# Reading a nanobody's interface with a SET domain protein

The target is a SET domain-containing protein from the Parcubacteria group, and the sequence may cover only one domain of it.

Target: MARPHRPPQFKLRTRKSAAGIGLYAEEAIPKNRFVIEYWGKLVSDARAEKILGKYLFDLENGKHIAGGTRKNIARYINHSCRPNCESRTVGNRVYIFSIKKIKAGDELTYDYGEEYFDGFIKEVGCRCVKCA

Starting nanobody (VHH): QVQLVESGGGSAQPGGSLRLSCAVSGSIFRMTYVGWFRQAPGKQRELVARIARPYGKINYADSVKGRFTISRDNGWNTVYLQSNSLKPEDSAVYYCNVRNFYYRSGSYRDYWGQGTQVTVSS

Modelled complex:
């Protein structure tokens, strides 16, 4: 088997957050570094629709990463209006990169988008540092 | 796939009412908007009203606030647009829309019905 995913570059830990379960840095992470891959089985758009979009990452090329395996701890990365990470799609792979310095103990977050936030997060209360 | 079938369009006098319905079938995601857009000749398609699933946030275009009401049945199988106090500028093809969001990427896919014509005489 070819290498199935790129391992995390830094020590990370899941733990309770205001939003349920989150992914946290256990050491400092410099700005603009690879942190973790969002990985899983590669599935078609048709298959993605049958599993109703759950834990799917759209590659915008007719395919998705089905990230529902427990080994994909990147699935625990929560939304923030002021994120410290972003996703970057390269080919059929999705990498999470830091976009600012992250301190040990900080939760990893990325922005899910304003339209997603407005309809699906804002009404139940945003759990990010700024909104909490 | 999502399939959408509109009904209830037609002609109305100014000040009249029409009730549009959209039958929704297929794979509706947990995180989705369901609603109505419209397009008049020579204009871009614009949002009229939509409901965000699962929590029920509603958005209306400013031009229809207080005159139009969007609703749905309990199962999200039908979405309605009650269009009151109709004006000639409400004349357009009305499209039912589902916007399914992929959880964790925030991207989406749109699905559209074929549209139903609403014509308000001047």
């Amino acid at each position: 088997m070819a290498r199935p995913h790129r391992p995390p570059q830094f020590k990370l830990r899941t733990r309770k957050s205001a939003a349920g379960i989150g992914l946290y840095a256990e050491e400092a992470i410099p700005k603009n570094r690879f942190v973790i891959e969002y990985w899983g089985k590669l599935v078609s758009d048709a298959r993605a629709e049958k599993i109703l979009g759950k834990y799917l990452f759209d590659l915008e090329n007719g395919k998705h990463i089905a990230g529902g395996t427990r080994k994909n701890i990147a699935r625990y990365i929560n939304h923030s209006c002021r994120p410290n990470c972003e996703s970057r799609t390269v080919g059929n792979r999705v990498y999470i990169f830091s976009i600012k310095k992250i301190k040990a103990g900080d939760e990893l977050t990325y922005d899910y988008g304003e339209e997603y936030f407005d309809g699906f997060i804002k009404e139940v209360g945003c759990r990010c540092v700024k909104c909490a | 796939q999502v399939q959408l079938v509109e009904s209830g369009g037609g002609s109305a006098q100014p000040g009249g009412s029409l009730r549009l319905s959209c039958a929704v079938s297929g794979s509706i995601f947990r995180m989705t908007y369901v609603g109505w857009f419209r397009q008049a000749p020579g204009k871009q398609r614009e949002l009229v009203a939509r409901i965000a699933r699962p929590y029920g946030k509603i958005n209306y275009a400013d031009s229809v606030k207080g005159r139009f009401t969007i609703s749905r049945d309990n199962g999200w199988n039908t979405v309605y647009l009650q269009s009151n106090s109709l004006k000639p500028e409400d004349s357009a093809v009305y499209y039912c829309n589902v916007r399914n969001f992929y959880y964790r990427s925030g991207s989406y896919r749109d699905y559209w019905g074929q549209g139903t014509q609403v014509t308000v005489s001047s």

The site on the target includes a helical stretch with acidic E115 and D118 and aromatic Y116 and F120, strand residues L56 to D58, and a helix and loop running from A48 to Y55. All three of the nanobody's binding loops, CDR1 to CDR3, reach it. Numbering is sequential along each chain rather than following an antibody scheme.

Every structure and outcome here is computed from a model of the interface, not measured. Each mutation is made in the current lead, which at first is the starting nanobody.

## Trial 1

What does Y33V, in CDR1, do to the complex?

Prediction: The mutation is predicted to destabilize it, and the current lead stays. The binder's Y33 rests against the target's E115, G119 and F120 and hydrogen bonds to the backbone of E115 and G119. Valine has neither the reach nor the hydroxyl for this, a likely cause, although the variant cannot be placed reliably on the target.

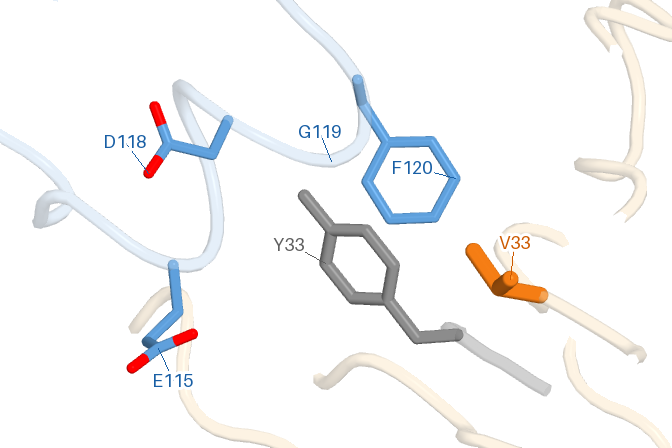
Y33V beside target E115, D118, G119 and F120, with the old side chain gray, the new one orange and target residues blue. Here and below, any dashes link polar atoms that lie close in one sampled model; the discussion ignores those that don't recur across predictions.

## Trial 2

How does Y103P, in CDR3, compare with the current lead?

Prediction: It scores above it and is carried forward. The binder's Y103 lies against target K54 and Y55, and its backbone hydrogen bonds to that of target G53 and L56. P103 gives these up and sits against target Y112 and Y116, while the binder's Q1 and Y33 each lose a hydrogen bond. A compact residue may suit this aromatic surface well enough to outweigh the losses.

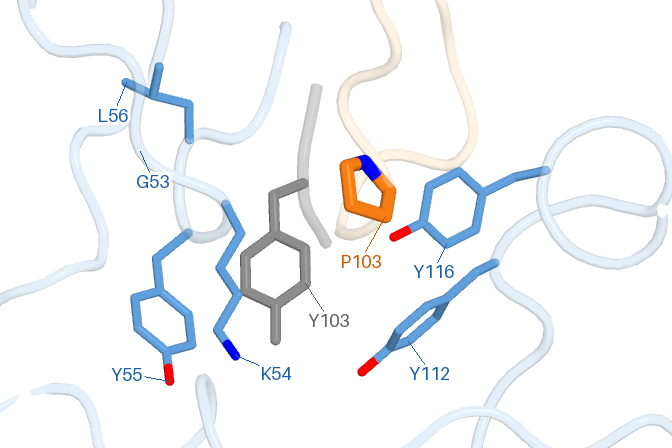
Y103P with target G53 to L56, Y112 and Y116.

## Trial 3

What follows from F29Y, in CDR1?

Prediction: Modelled binding is essentially unchanged, so F29 stays. The binder's F29 touches target L52. Tyrosine keeps that contact, extends to target G53 and K54, and hydrogen bonds to the K54 backbone. The added bond brings no clear gain, perhaps because it only replaces bonds to water.

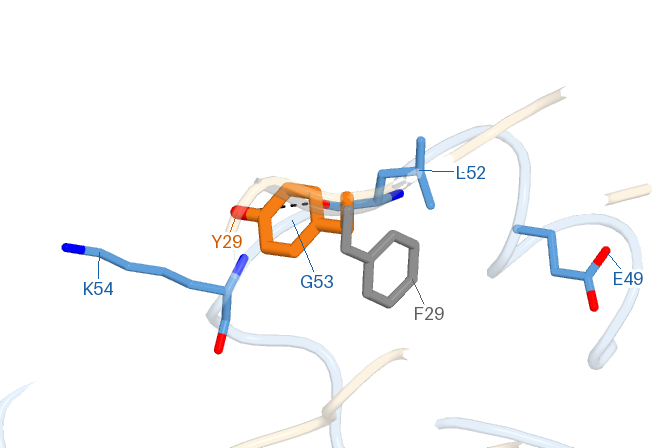
F29Y near target E49, L52, G53 and K54.

## Trial 4

How does the interaction respond to F101L, in CDR3?

Prediction: The modelled interaction gets stronger, and L101 joins P103 in the current lead. The binder's F101 contacts target E115, Y116 and F120, whereas leucine keeps only E115 and F120. Nearby, the binder's Y33 regains its hydrogen bond to the target's E115 backbone and Y108 meets that same residue, though some contacts elsewhere fade. A smaller hydrophobic side chain may let its neighbors settle more closely.

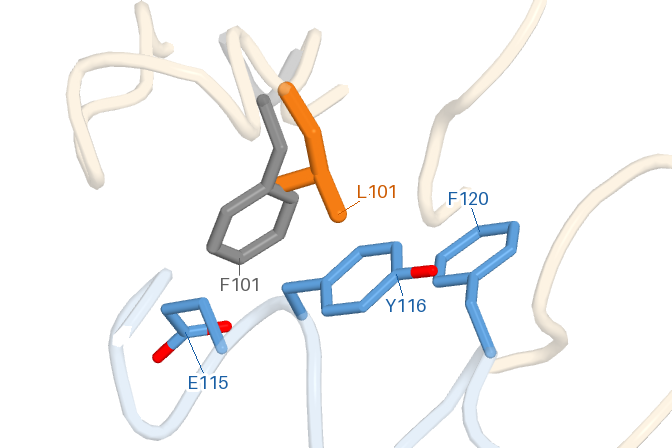
F101L beside target E115, Y116 and F120.

## Trial 5

What is the effect of K57R, in CDR2?

Prediction: The swap is predicted to be harmless but no help, and K57 is kept. Both residues touch target G119 and hydrogen bond to the backbone of target D118. Arginine also reaches the target's E123 and K122, where an unfavorable approach between positive charges may cancel any benefit.

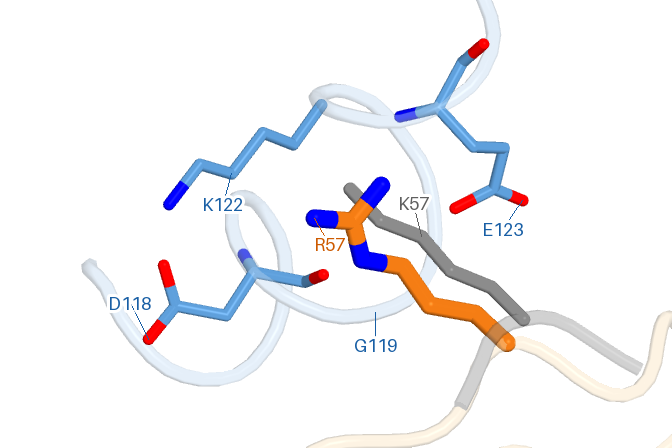
K57R with target D118, G119, K122 and E123.

## Trial 6

Where does R50I, in CDR2, leave predicted binding?

Prediction: It is predicted to weaken binding and is set aside. The binder's R50 forms salt bridges with target E115 and D118, while isoleucine makes no lasting contact. The binder's K57 also loses its hold on target D118, and its Y55 leaves target F120. This acidic patch seems to need a long, positively charged partner.

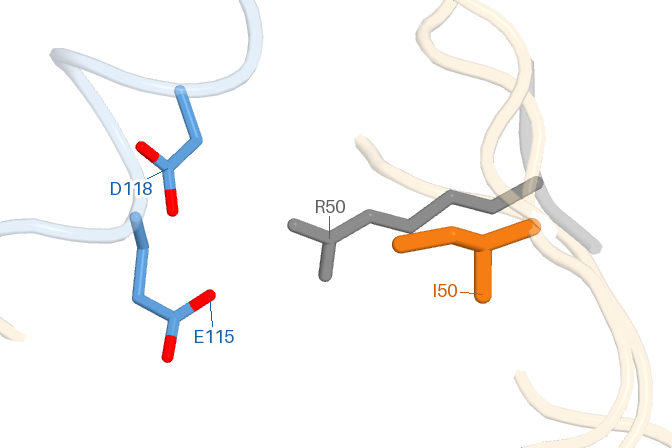
R50I with target E115 and D118.

## Trial 7

What does F29Y do now that the current lead carries L101?

Prediction: Again the variant scores about level, and F29 remains. Here the binder's F29 only grazes target A48, I51 and L56. Tyrosine leans on target L52, and the binder's R30 gains hydrogen bonds to the backbone of target A48 and I51. These shifts bring no net benefit, suggesting that either ring will serve.

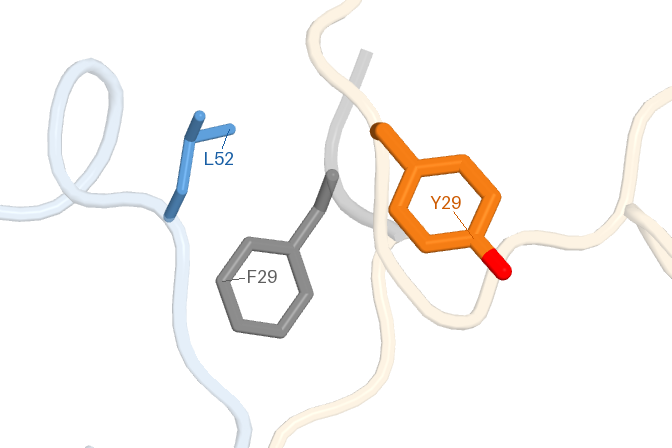
F29Y near target L52, with the old binder laid onto the new pose.

## Trial 8

How does M31I, in CDR1, fare?

Prediction: No real change in binding is predicted, and M31 stays. The binder's methionine spans target Y116 and F120, but the shorter isoleucine reaches only F120. The binder's L101 picks up the Y116 contact and its K57 forms a salt bridge with target E123, which may compensate.

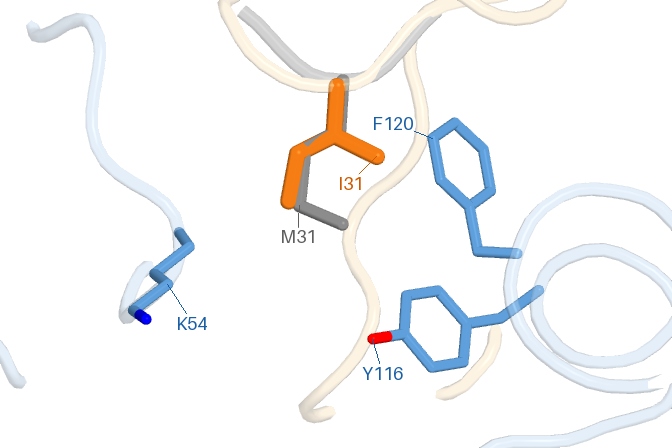
M31I with target K54, Y116 and F120.

## Trial 9

What happens with R53L, in CDR2?

Prediction: The modelled interaction is about as strong as before, so the current lead stands. Arginine and leucine alike only brush target F120, while the binder's K57 shifts toward target E123. Position 53 is probably too peripheral for its charge to matter much.

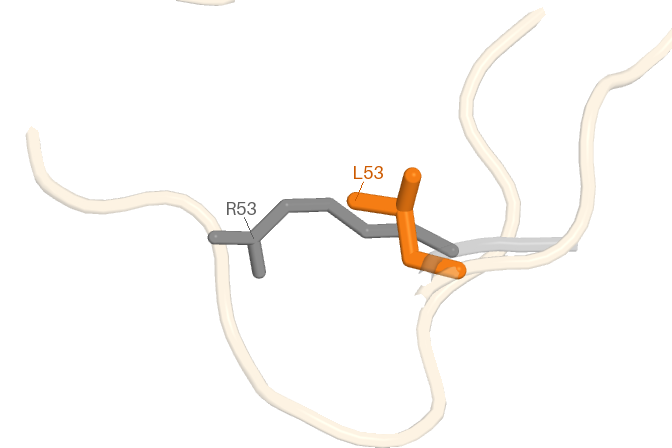
R53L, with no target residue close enough to be drawn.

## Trial 10

What does N100R, in CDR3, mean for the complex?

Prediction: It is predicted to stabilize the complex, and R100 joins L101 and P103 in the current lead. The binder's N100 has no consistent partner on the target. Arginine reaches across to hydrogen bond with the backbone of target A48 and I51, and the binder's I28 comes against target L52. Arginine's long side chain is a good donor to backbone carbonyls, which plausibly explains the gain.

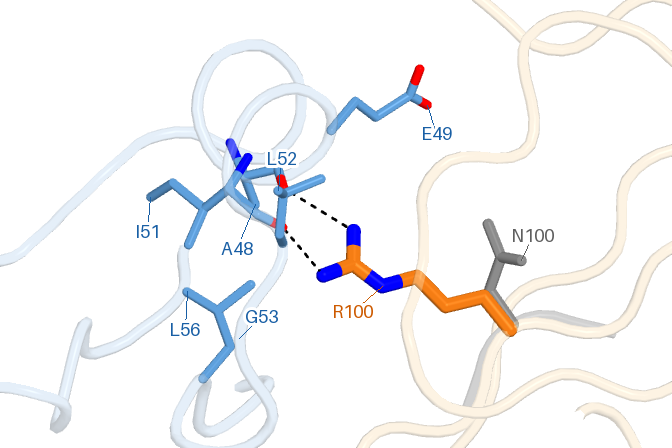
N100R with target A48, E49, I51, L52, G53 and L56.

## Trial 11

How does the binder's Y55R, in CDR2, measure up?

Prediction: It scores roughly the same as the current lead and is not adopted. Tyrosine rests on target F120, whereas arginine lies against target V124. One contact appears to substitute for the other, so an aromatic ring seems optional here.

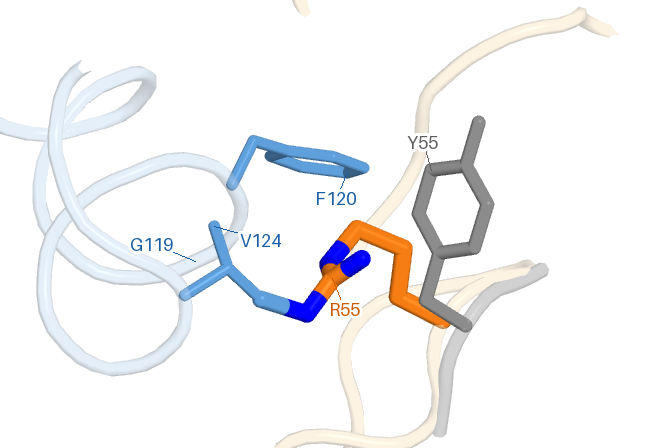
Binder Y55R near target G119, F120 and V124.

## Trial 12

What comes of T32I, in CDR1?

Prediction: Its computed effect is neutral, and T32 is retained. Neither threonine nor isoleucine makes more than glancing contact with target F120, so the extra hydrophobic bulk probably has little to meet. Contact with target L52 simply passes from the binder's I28 to F29.

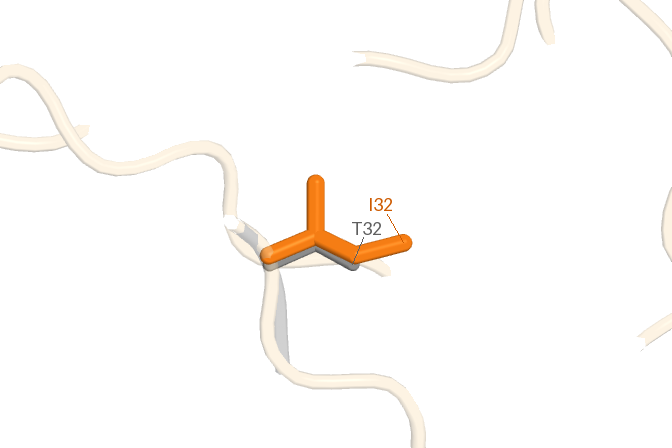
T32I, with no target residue near enough to be shown.

## Trial 13

How does S105V, in CDR3, affect the interaction?

Prediction: The modelled interaction gets much weaker, and S105 stays. The binder's serine fits against target F57 and D58 and hydrogen bonds to the D58 backbone. Valine lacks the hydroxyl and adds a branch, which may crowd this strand. That remains an inference, since the model finds no dependable binding arrangement for the variant.

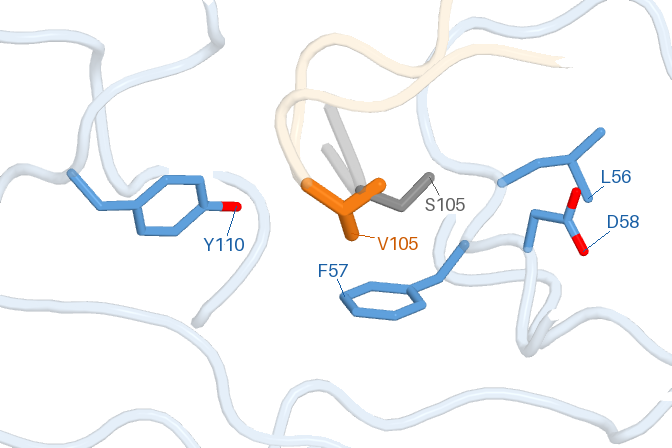
S105V beside target L56, F57, D58 and Y110.

## Trial 14

What difference does P103T, in CDR3, make?

Prediction: Very little changes in predicted binding, so P103 is kept. The binder's proline touches target Y112 and Y116, and threonine retains Y116. The binder's S107 gains a hydrogen bond to target D58, while its R30 nears the similarly charged target K54. Since threonine does about as well, the advantage over tyrosine may come from small size more than from proline's rigidity.

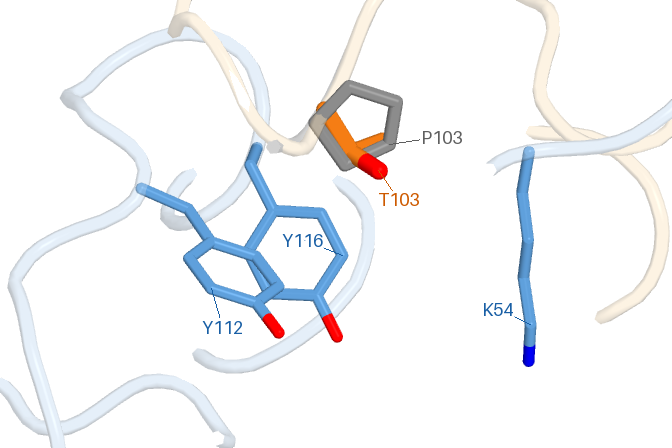
P103T with target K54, Y112 and Y116.

## Trial 15

How does Y102P, in CDR3, turn out?

Prediction: It is predicted to be very harmful and is not kept. The binder's Y102 covers target L56, D58 and H64. Proline removes that broad ring and restricts the backbone, and either change could unseat the loop. The variant's placement is too uncertain to tell which matters more.

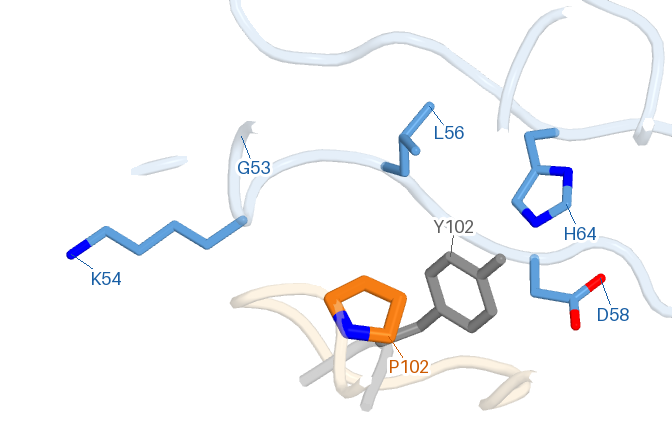
Y102P with target G53, K54, L56, D58 and H64, the variant laid onto the earlier design's pose.

## The resulting design

The best design overall carries N100R+F101L+Y103P, all in CDR3. It scores far above the starting nanobody, although its predicted interface is only moderately certain.

Final nanobody: QVQLVESGGGSAQPGGSLRLSCAVSGSIFRMTYVGWFRQAPGKQRELVARIARPYGKINYADSVKGRFTISRDNGWNTVYLQSNSLKPEDSAVYYCNVRRLYPRSGSYRDYWGQGTQVTVSS

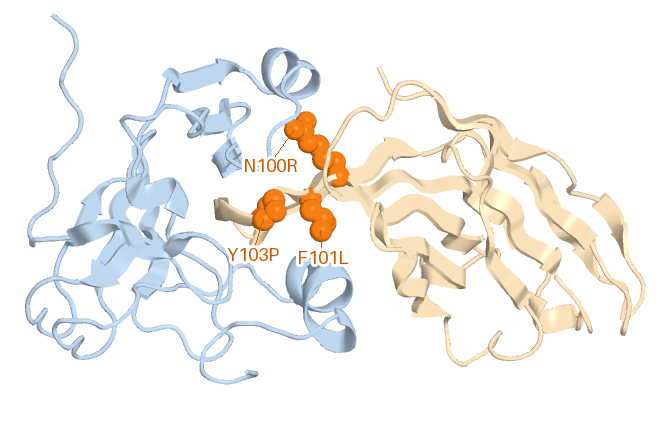
The whole final complex, with the target pale blue, the binder pale orange and the side chains that differ from the start as orange spheres.

## What this target wants from a binder

Along the target's L56 to D58 strand, the predictions favor a broad aromatic side chain at binder position 102 and a small hydrogen-bonding one at 105. At the target's E115 to F120 stretch, they favor tyrosine at binder position 33, a positive charge at 50, and leucine over phenylalanine at 101. Binder position 103 does best with something compact against target Y116, and position 100 with a long donor that reaches the backbone of target A48 and I51. The binder's R104 also makes extensive contact, including with target Y38, Y110 and Y112, but no trial tests its importance.

Binder positions 29, 31, 32, 53, 55 and 57 tolerate the replacements tried without predicted gain, so a new contact alone is no guarantee of progress. The predictions argue against trading the polar groups of the binder's Y33, R50 or S105 for branched hydrophobic side chains, and against replacing its Y102 with proline.